# Mutating a minibinder against MraZ

The target was the transcriptional regulator MraZ from Candidatus Marinimicrobia.

Target sequence: MTPEPNSFLGEYRYTIDEKGRVNVPAPFRKVLHPANNRTFVISKSIAKDKCLVAMPFEEWSLFEENLTRKLLRMNPIDQKWLRDLTRYATICRYDSQGRITIPKSLLEVAGLTNDAVIIGMLKQIEIWDPGELDKKSSDDEKLTEEQLAALAEKIVL

Starting binder sequence: SDAPLSDADYRFYSRAFRGLASAKANGRDDLIAVVKDMLRAQLREHPEFFRKRFREHPEWRRDLFG

A model of the two together, with the target as the first chain:
């Protein structure tokens, strides 16, 4: 018997209403620990992709702990990077209908208007404008056979 | 309730308390408020669970109420 899913998997498409509300996929809501209380932290992608990244708040908390350990408190570059990352981080709790409200500033950063493609990325979620996702797919940034082989060796499947 | 600690529950609360400590160190008042409210609500629902955990982890109690 397979236990309850503990990873965000799959792709879902929803509309964004005039208040910036968008559904959180029901399978993704089932991933959350009950005490999480429907809480995500949403910020812009750190990989320079034009999308949003959402994590359960306890995963974000671990992410922040790891950053604090790795970044030098006295290093101005590390602190500037941290400010840039955390500036857009917003706590979003989904409502009784399973919808989160994305702040207008985050919608604008990600180019989100009427529709969202929500993609599971194991421990986190990506939220894309469909047009921006299509641009990413059509940029011909394909992994080479060498890169695929190196990745497969790292994963040890 | 006074239900026994599951491994999943322990992992969740351990992450939440470590995250609270980190949020306090970084001055993230919004995260601090959310995590404290959640943990205090869980304490009210499960007082014996947290009494035991605070004996095992005195820093958790300090971070939640300090």
């Amino acid at each position: 018997m397979t236990p309850e899913p503990n990873s965000f998997l799959g792709e879902y498409r929803y509309t964004i209403d005039e208040k910036g509300r968008v559904n959180v996929p029901a399978p993704f809501r089932k991933v959350l620990h009950p005490a999480n209380n429907r809480t995500f932290v949403i910020s812009k992608s750190i990989a320079k992709d034009k999308c949003l990244v959402a994590m359960p708040f306890e995963e974000w908390s671990l992410f922040e702990e790891n950053l604090t350990r790795k970044l030098l408190r006295m290093n101005p570059i590390d602190q500037k990077w941290l400010r840039d990352l955390t500036r857009y981080a917003t706590i979003c709790r989904y409502d009784s209908q399973g919808r989160i409200t994305i702040p207008k500033s985050l919608l604008e950063v990600a180019g989100l208007t009427n529709d969202a493609v929500i993609i599971g990325m194991l421990k986190q979620i990506e939220i894309w404008d469909p047009g921006e996702l299509d641009k990413k797919s059509s940029d011909d940034e394909k992994l080479t056979e060498e890169q695929l082989a190196a990745l497969a060796e790292k994963i040890v499947l | 309730s006074d239900a026994p600690l599951s491994d999943a529950d322990y992992r969740f609360y351990s992450r939440a308390f470590r995250g609270l400590a980190s949020a306090k160190a970084n001055g993230r008042d919004d995260l601090i408020a959310v995590v404290k409210d959640m943990l205090r609500a869980q304490l009210r629902e499960h007082p014996e669970f947290f009494r035991k955990r605070f004996r095992e982890h005195p820093e958790w109690r300090r971070d939640l109420f300090g």

All structures and effects on binding described here were computed, and none has been tested by experiment.

## Helix 1 and nearby binder positions

Round 1 made the binder mutations A16->E and R18->D, and the predicted hold on the target was weaker. Both put acids into helix 1, one replacing a small methyl group and the other reversing a positive charge. Neither the starting design nor this variant settled into a reliable pose, so the loss could not be traced to a contact.

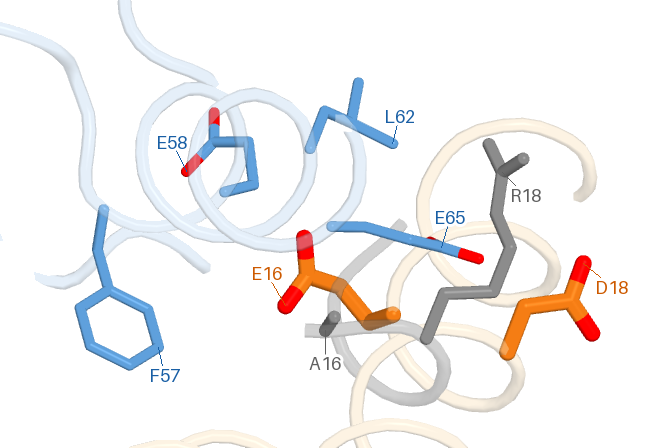
A16->E and R18->D near target F57, E58, L62 and E65, with old side chains in gray, new ones in orange and target residues in blue. Here and below, any dashes link polar atoms that lie close in one sampled model; the description keeps to bonds found in a majority of the models.

With F12->H and V34->T in round 2, the binder was expected to bind less tightly than the incumbent, still the starting design. Each mutation made a hydrophobic side chain more polar, F12 in helix 1 and V34 in helix 2. Losing nonpolar surface may have mattered, though the pose remained uncertain.

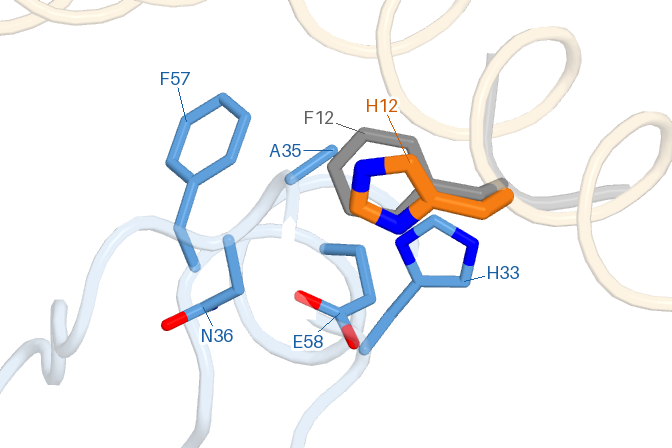
F12->H with target H33, A35, N36, F57 and E58.

Introducing R15->E and V34->L in round 3 left the predicted affinity about unchanged. The first reversed a charge on helix 1, and the second enlarged a side chain while keeping it hydrophobic. No dependable contacts showed whether both were harmless or one offset the other.

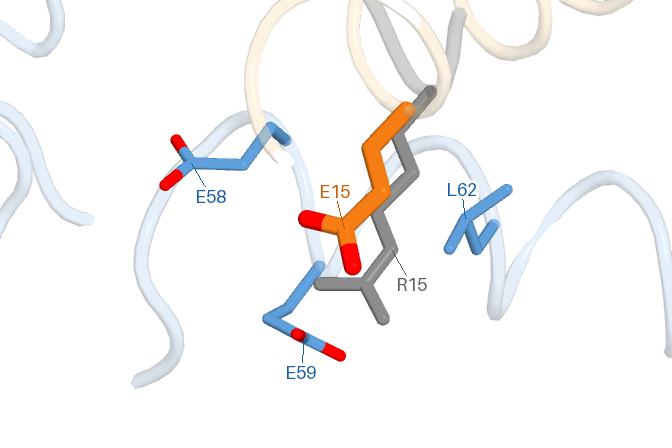
R15->E with target E58, E59 and L62.

For G19->R and S22->R in round 4, the verdict was poorer predicted binding. Two small residues, about a turn apart on helix 1, became long and positively charged. Crowding or repulsion among the helix's arginines was conceivable, but the model was too uncertain to say.

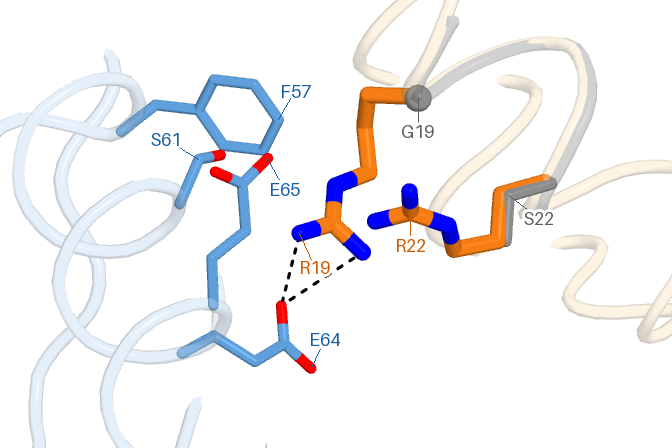
G19->R and S22->R near target F57, S61, E64 and E65, with the old binder superimposed on the new pose.

In round 5, the G19->L and R28->H variant seemed, as modelled, to bind about as strongly as the incumbent. Leucine added bulk to helix 1, and histidine largely removed a charge from the loop after it. The pose stayed unresolved, but in this pairing position 19 evidently had room for more than glycine.

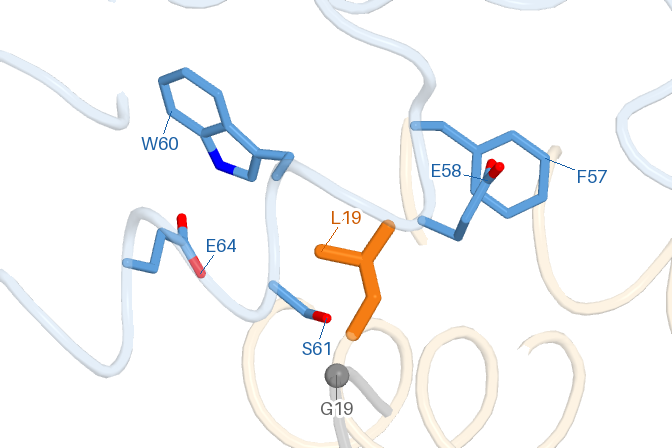
G19->L with target F57, E58, W60, S61 and E64.

## Helix 2 and the end of helix 1

In the D37->E variant of round 6, the predicted hold on the target was essentially unchanged. D37, in helix 2, had no assignable partner, whereas the longer glutamate formed a salt bridge with R93 on a target strand. Exposed charge pairs compete with water, which may be why this one brought no clear gain. The mutation was not kept.

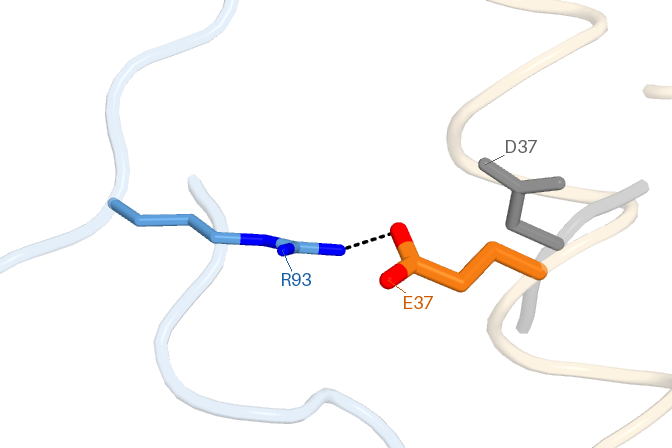
D37->E with target R93.

With A23->D in round 7, the binder was expected to bind just as tightly as the incumbent. This put a short acid toward the end of helix 1, where aspartate usually suits a helix less well than alanine. Neither residue could be placed reliably against the target.

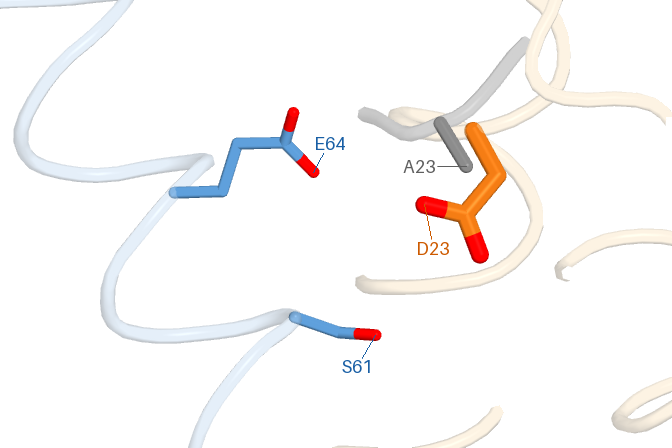
A23->D with target S61 and E64.

Introducing Q42->M in round 8 left the computed affinity much as it was. Methionine kept roughly the length of this helix 2 side chain while removing its amide. The binder still lacked a settled pose, so added hydrophobicity here was apparently not enough to anchor it.

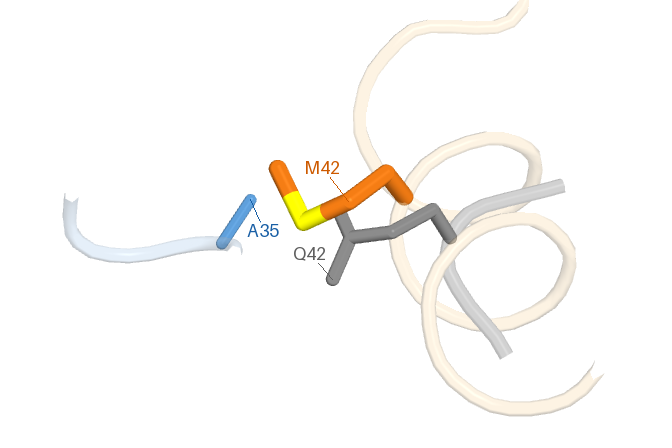
Q42->M with target A35.

Round 9 tried M38->F, and the result was poorer predicted binding. A flexible side chain in helix 2 became a rigid, bulkier ring. That shape may have been harder to accommodate, although no trustworthy contacts confirmed a clash.

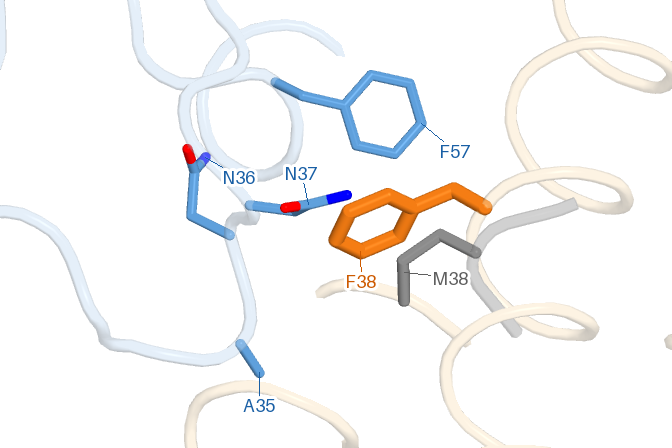
M38->F with target A35, N36, N37 and F57.

## Binder positions 12 to 31

The R15->K and L31->P variant of round 10 appeared in the model to bind less strongly than the incumbent. Lysine preserved the charge on helix 1, while proline removed a backbone NH and restricted the chain early in helix 2. Proline was the more drastic change, but with two mutations and no firm pose its role was unproven.

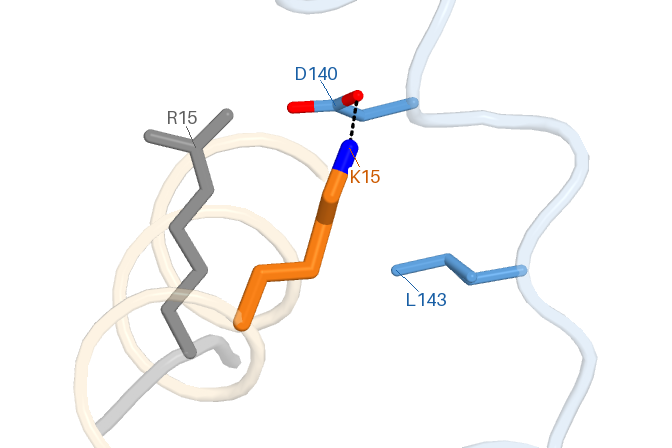
R15->K near target D140 and L143, with the old binder superimposed on the new pose.

In round 11, with F12->S and Q42->K, the predicted hold on the target was weaker. Serine stripped the ring from position 12, and lysine added a charge to helix 2. There were no reliable contacts to explain the loss, though it echoed the earlier replacement of F12.

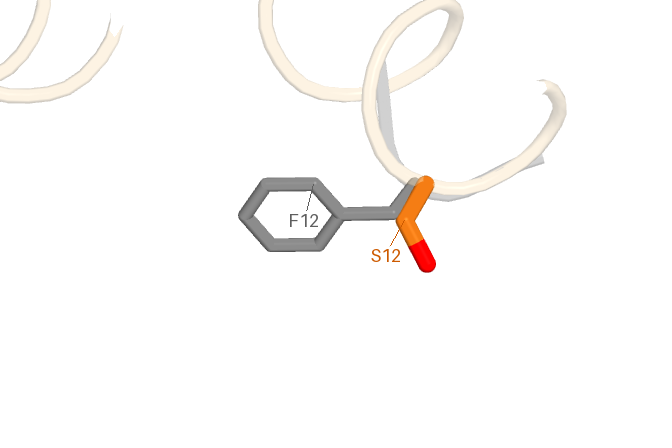
F12->S, with the old binder superimposed on the new pose and no target residue close enough to draw.

With F12->I and D30->A in round 12, the binder was expected to bind less tightly. Isoleucine kept position 12 hydrophobic but was branched and nonaromatic, while alanine removed an acid near the start of helix 2. The pose was again undefined. If position 12 was responsible, hydrophobicity alone could not stand in for phenylalanine.

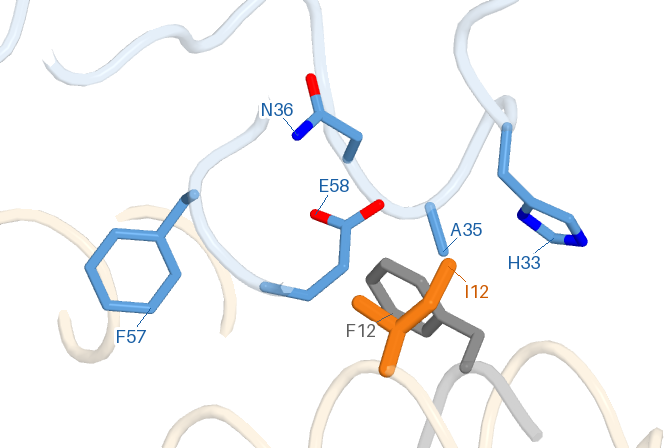
F12->I with target H33, A35, N36, F57 and E58.

Introducing F12->S and R15->F in round 13 decreased the predicted affinity. In effect, the aromatic ring moved one turn along helix 1 and a positive charge disappeared. No settled pose emerged, and the new ring did not rescue a binder lacking F12.

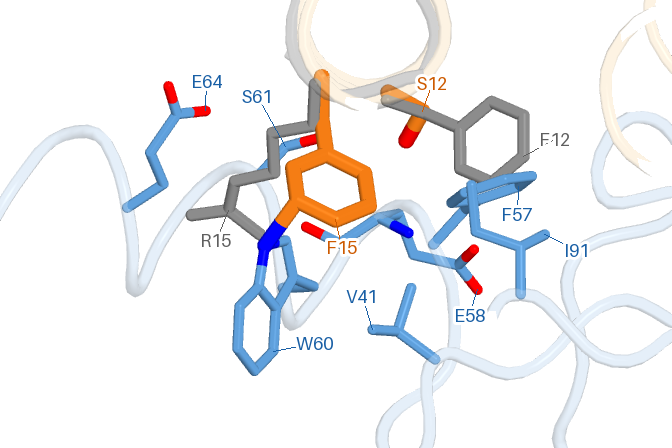
R15->F and F12->S near target V41, F57, E58, W60 and I91, with the old binder superimposed on the new pose.

Round 14 paired A23->L with D30->N, and predicted binding was largely unaffected. Position 23 gained a larger nonpolar group, and position 30 lost its charge while keeping its shape. Contacts remained uncertain, but position 23 had now accepted both an acid and a hydrophobe, suggesting that little depended on it.

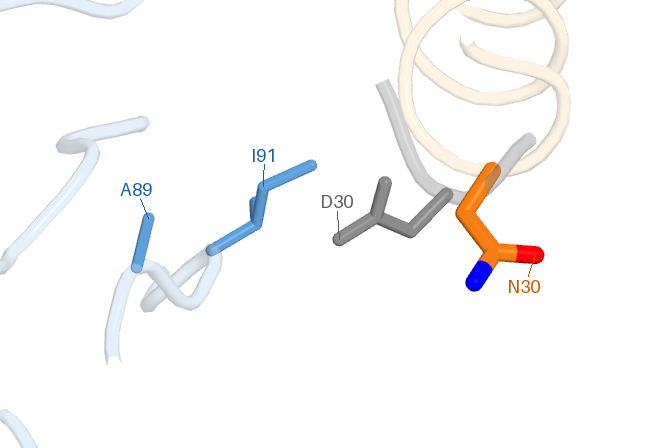
D30->N with target A89 and I91.

The R18->H variant of round 15 seemed by computation to bind about as strongly as the incumbent. A long cationic side chain on helix 1 became a shorter, mostly neutral ring. Neither had a dependable partner, and the arginine appeared dispensable in this poorly placed binder.

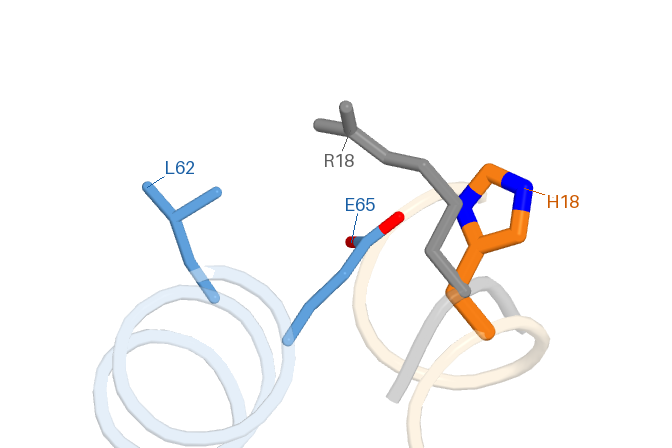
R18->H with target L62 and E65.

## Helix 2 and the start of helix 1

In the D9->R and Q42->R variant of round 16, the predicted hold on the target was weaker. Both mutations added positive charge, one early in helix 1 and one in helix 2, and the uncertain pose offered no explanation. Position 42 had tolerated methionine but fared worse with either basic residue, each time alongside another mutation.

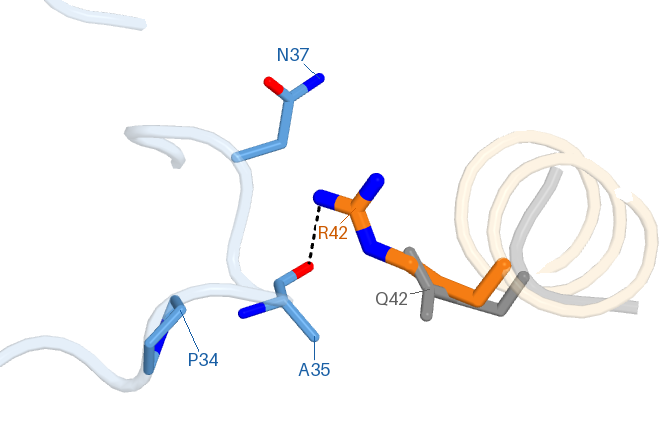
Q42->R with target P34, A35 and N37.

With L31->Y in round 17, the binder was expected to bind far more tightly, and this variant became the incumbent. Leucine had offered no definable contact. Tyrosine, early in helix 2, lay against V41 and I91 on the target's strands and hydrogen-bonded to the backbone of target A89. Its ring could cover nonpolar surface while its hydroxyl fixed an orientation, a combination that plausibly anchored the binder and that neither leucine nor proline could supply.

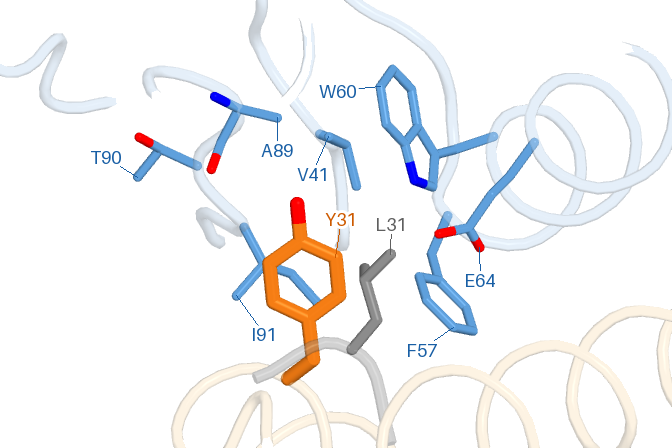
L31->Y with target V41, F57, W60, E64, A89, T90 and I91.

Introducing M38->N and A41->I into that incumbent in round 18 increased the predicted affinity further, and both were kept. Binder M38 had rested against the target loop at A35, N36 and N37. Asparagine instead hydrogen-bonded to the N36 backbone and to N37, T39 and R93, while packing against target N37 and F57. Binder A41 had made no persistent contact, and isoleucine only grazed target N37.

Elsewhere, binder F12 and A16 gained packing against target F57, while binder S22 lost a hydrogen bond to target E64. A compact amide probably suited this polar pocket better than methionine or the phenylalanine tried earlier, though the two mutations were never separated.

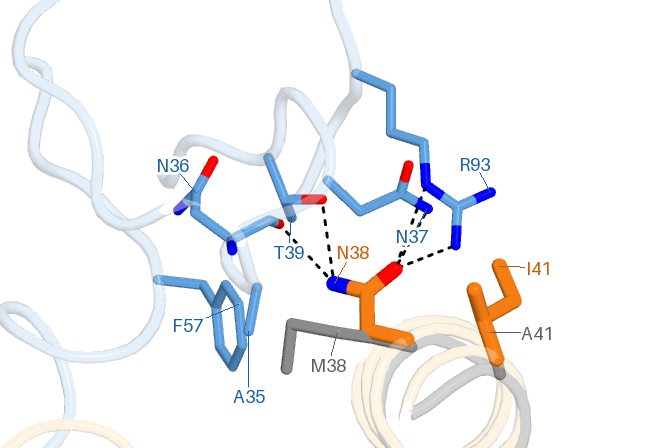
M38->N and A41->I with target A35, N36, N37, T39, F57 and R93.

## What MraZ wants from a binder

The best design carried L31->Y, M38->N and A41->I. It had a confidently modelled interface and was predicted to bind far better than the start.

Final binder sequence: SDAPLSDADYRFYSRAFRGLASAKANGRDDYIAVVKDNLRIQLREHPEFFRKRFREHPEWRRDLFG

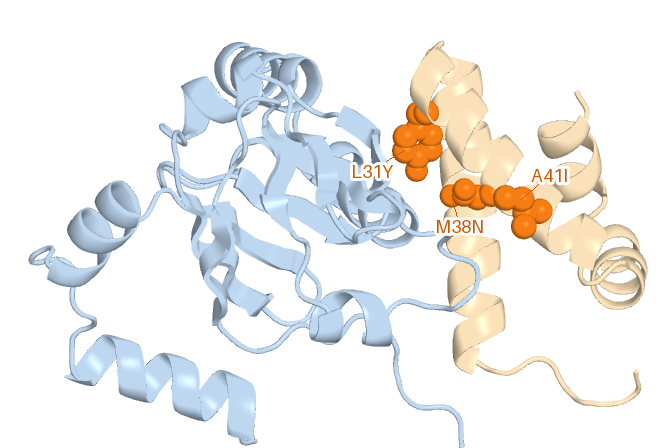
The final complex, with the target in pale blue, the binder in pale orange and side chains that differ from the start as orange spheres.

The predictions favored, above all, tyrosine at binder position 31, covering target V41 and I91 with binder V34 also against I91. In the final model its hydrogen bond went to the backbone of target F57 rather than A89, so the exact partner was less certain than the packing. At position 38 they favored a small amide among target N36, N37, T39 and R93, with the caveat that it arrived together with I41.

Target F57 was the nonpolar hub, contacted by binder F12, A16 and V35. F12 also lay against target H33, A35, N36 and E58, and every variant replacing it fared worse, although none changed it alone. Binder Y13 and Q42 packed against target A35, binder A8 met target P5, and binder D9 hydrogen-bonded to target H33.

Around this core, binder R11, R15, R18 and R28 paired with target E4, E59, E65 and E64, respectively, and binder D37 with target R93. These salt bridges looked secondary, since variants lacking R15, R18 or R28 could match the start, though that was before the pose had settled.

The predictions argued against phenylalanine at binder position 38 and, more tentatively because the mutations came in pairs, against losing F12, proline at 31, acids at 16 and 18, arginines at 19 and 22, and a basic residue at 42. They favored aromatic packing on the target's nonpolar patch, held in place by short-range hydrogen bonds and edged with complementary charge.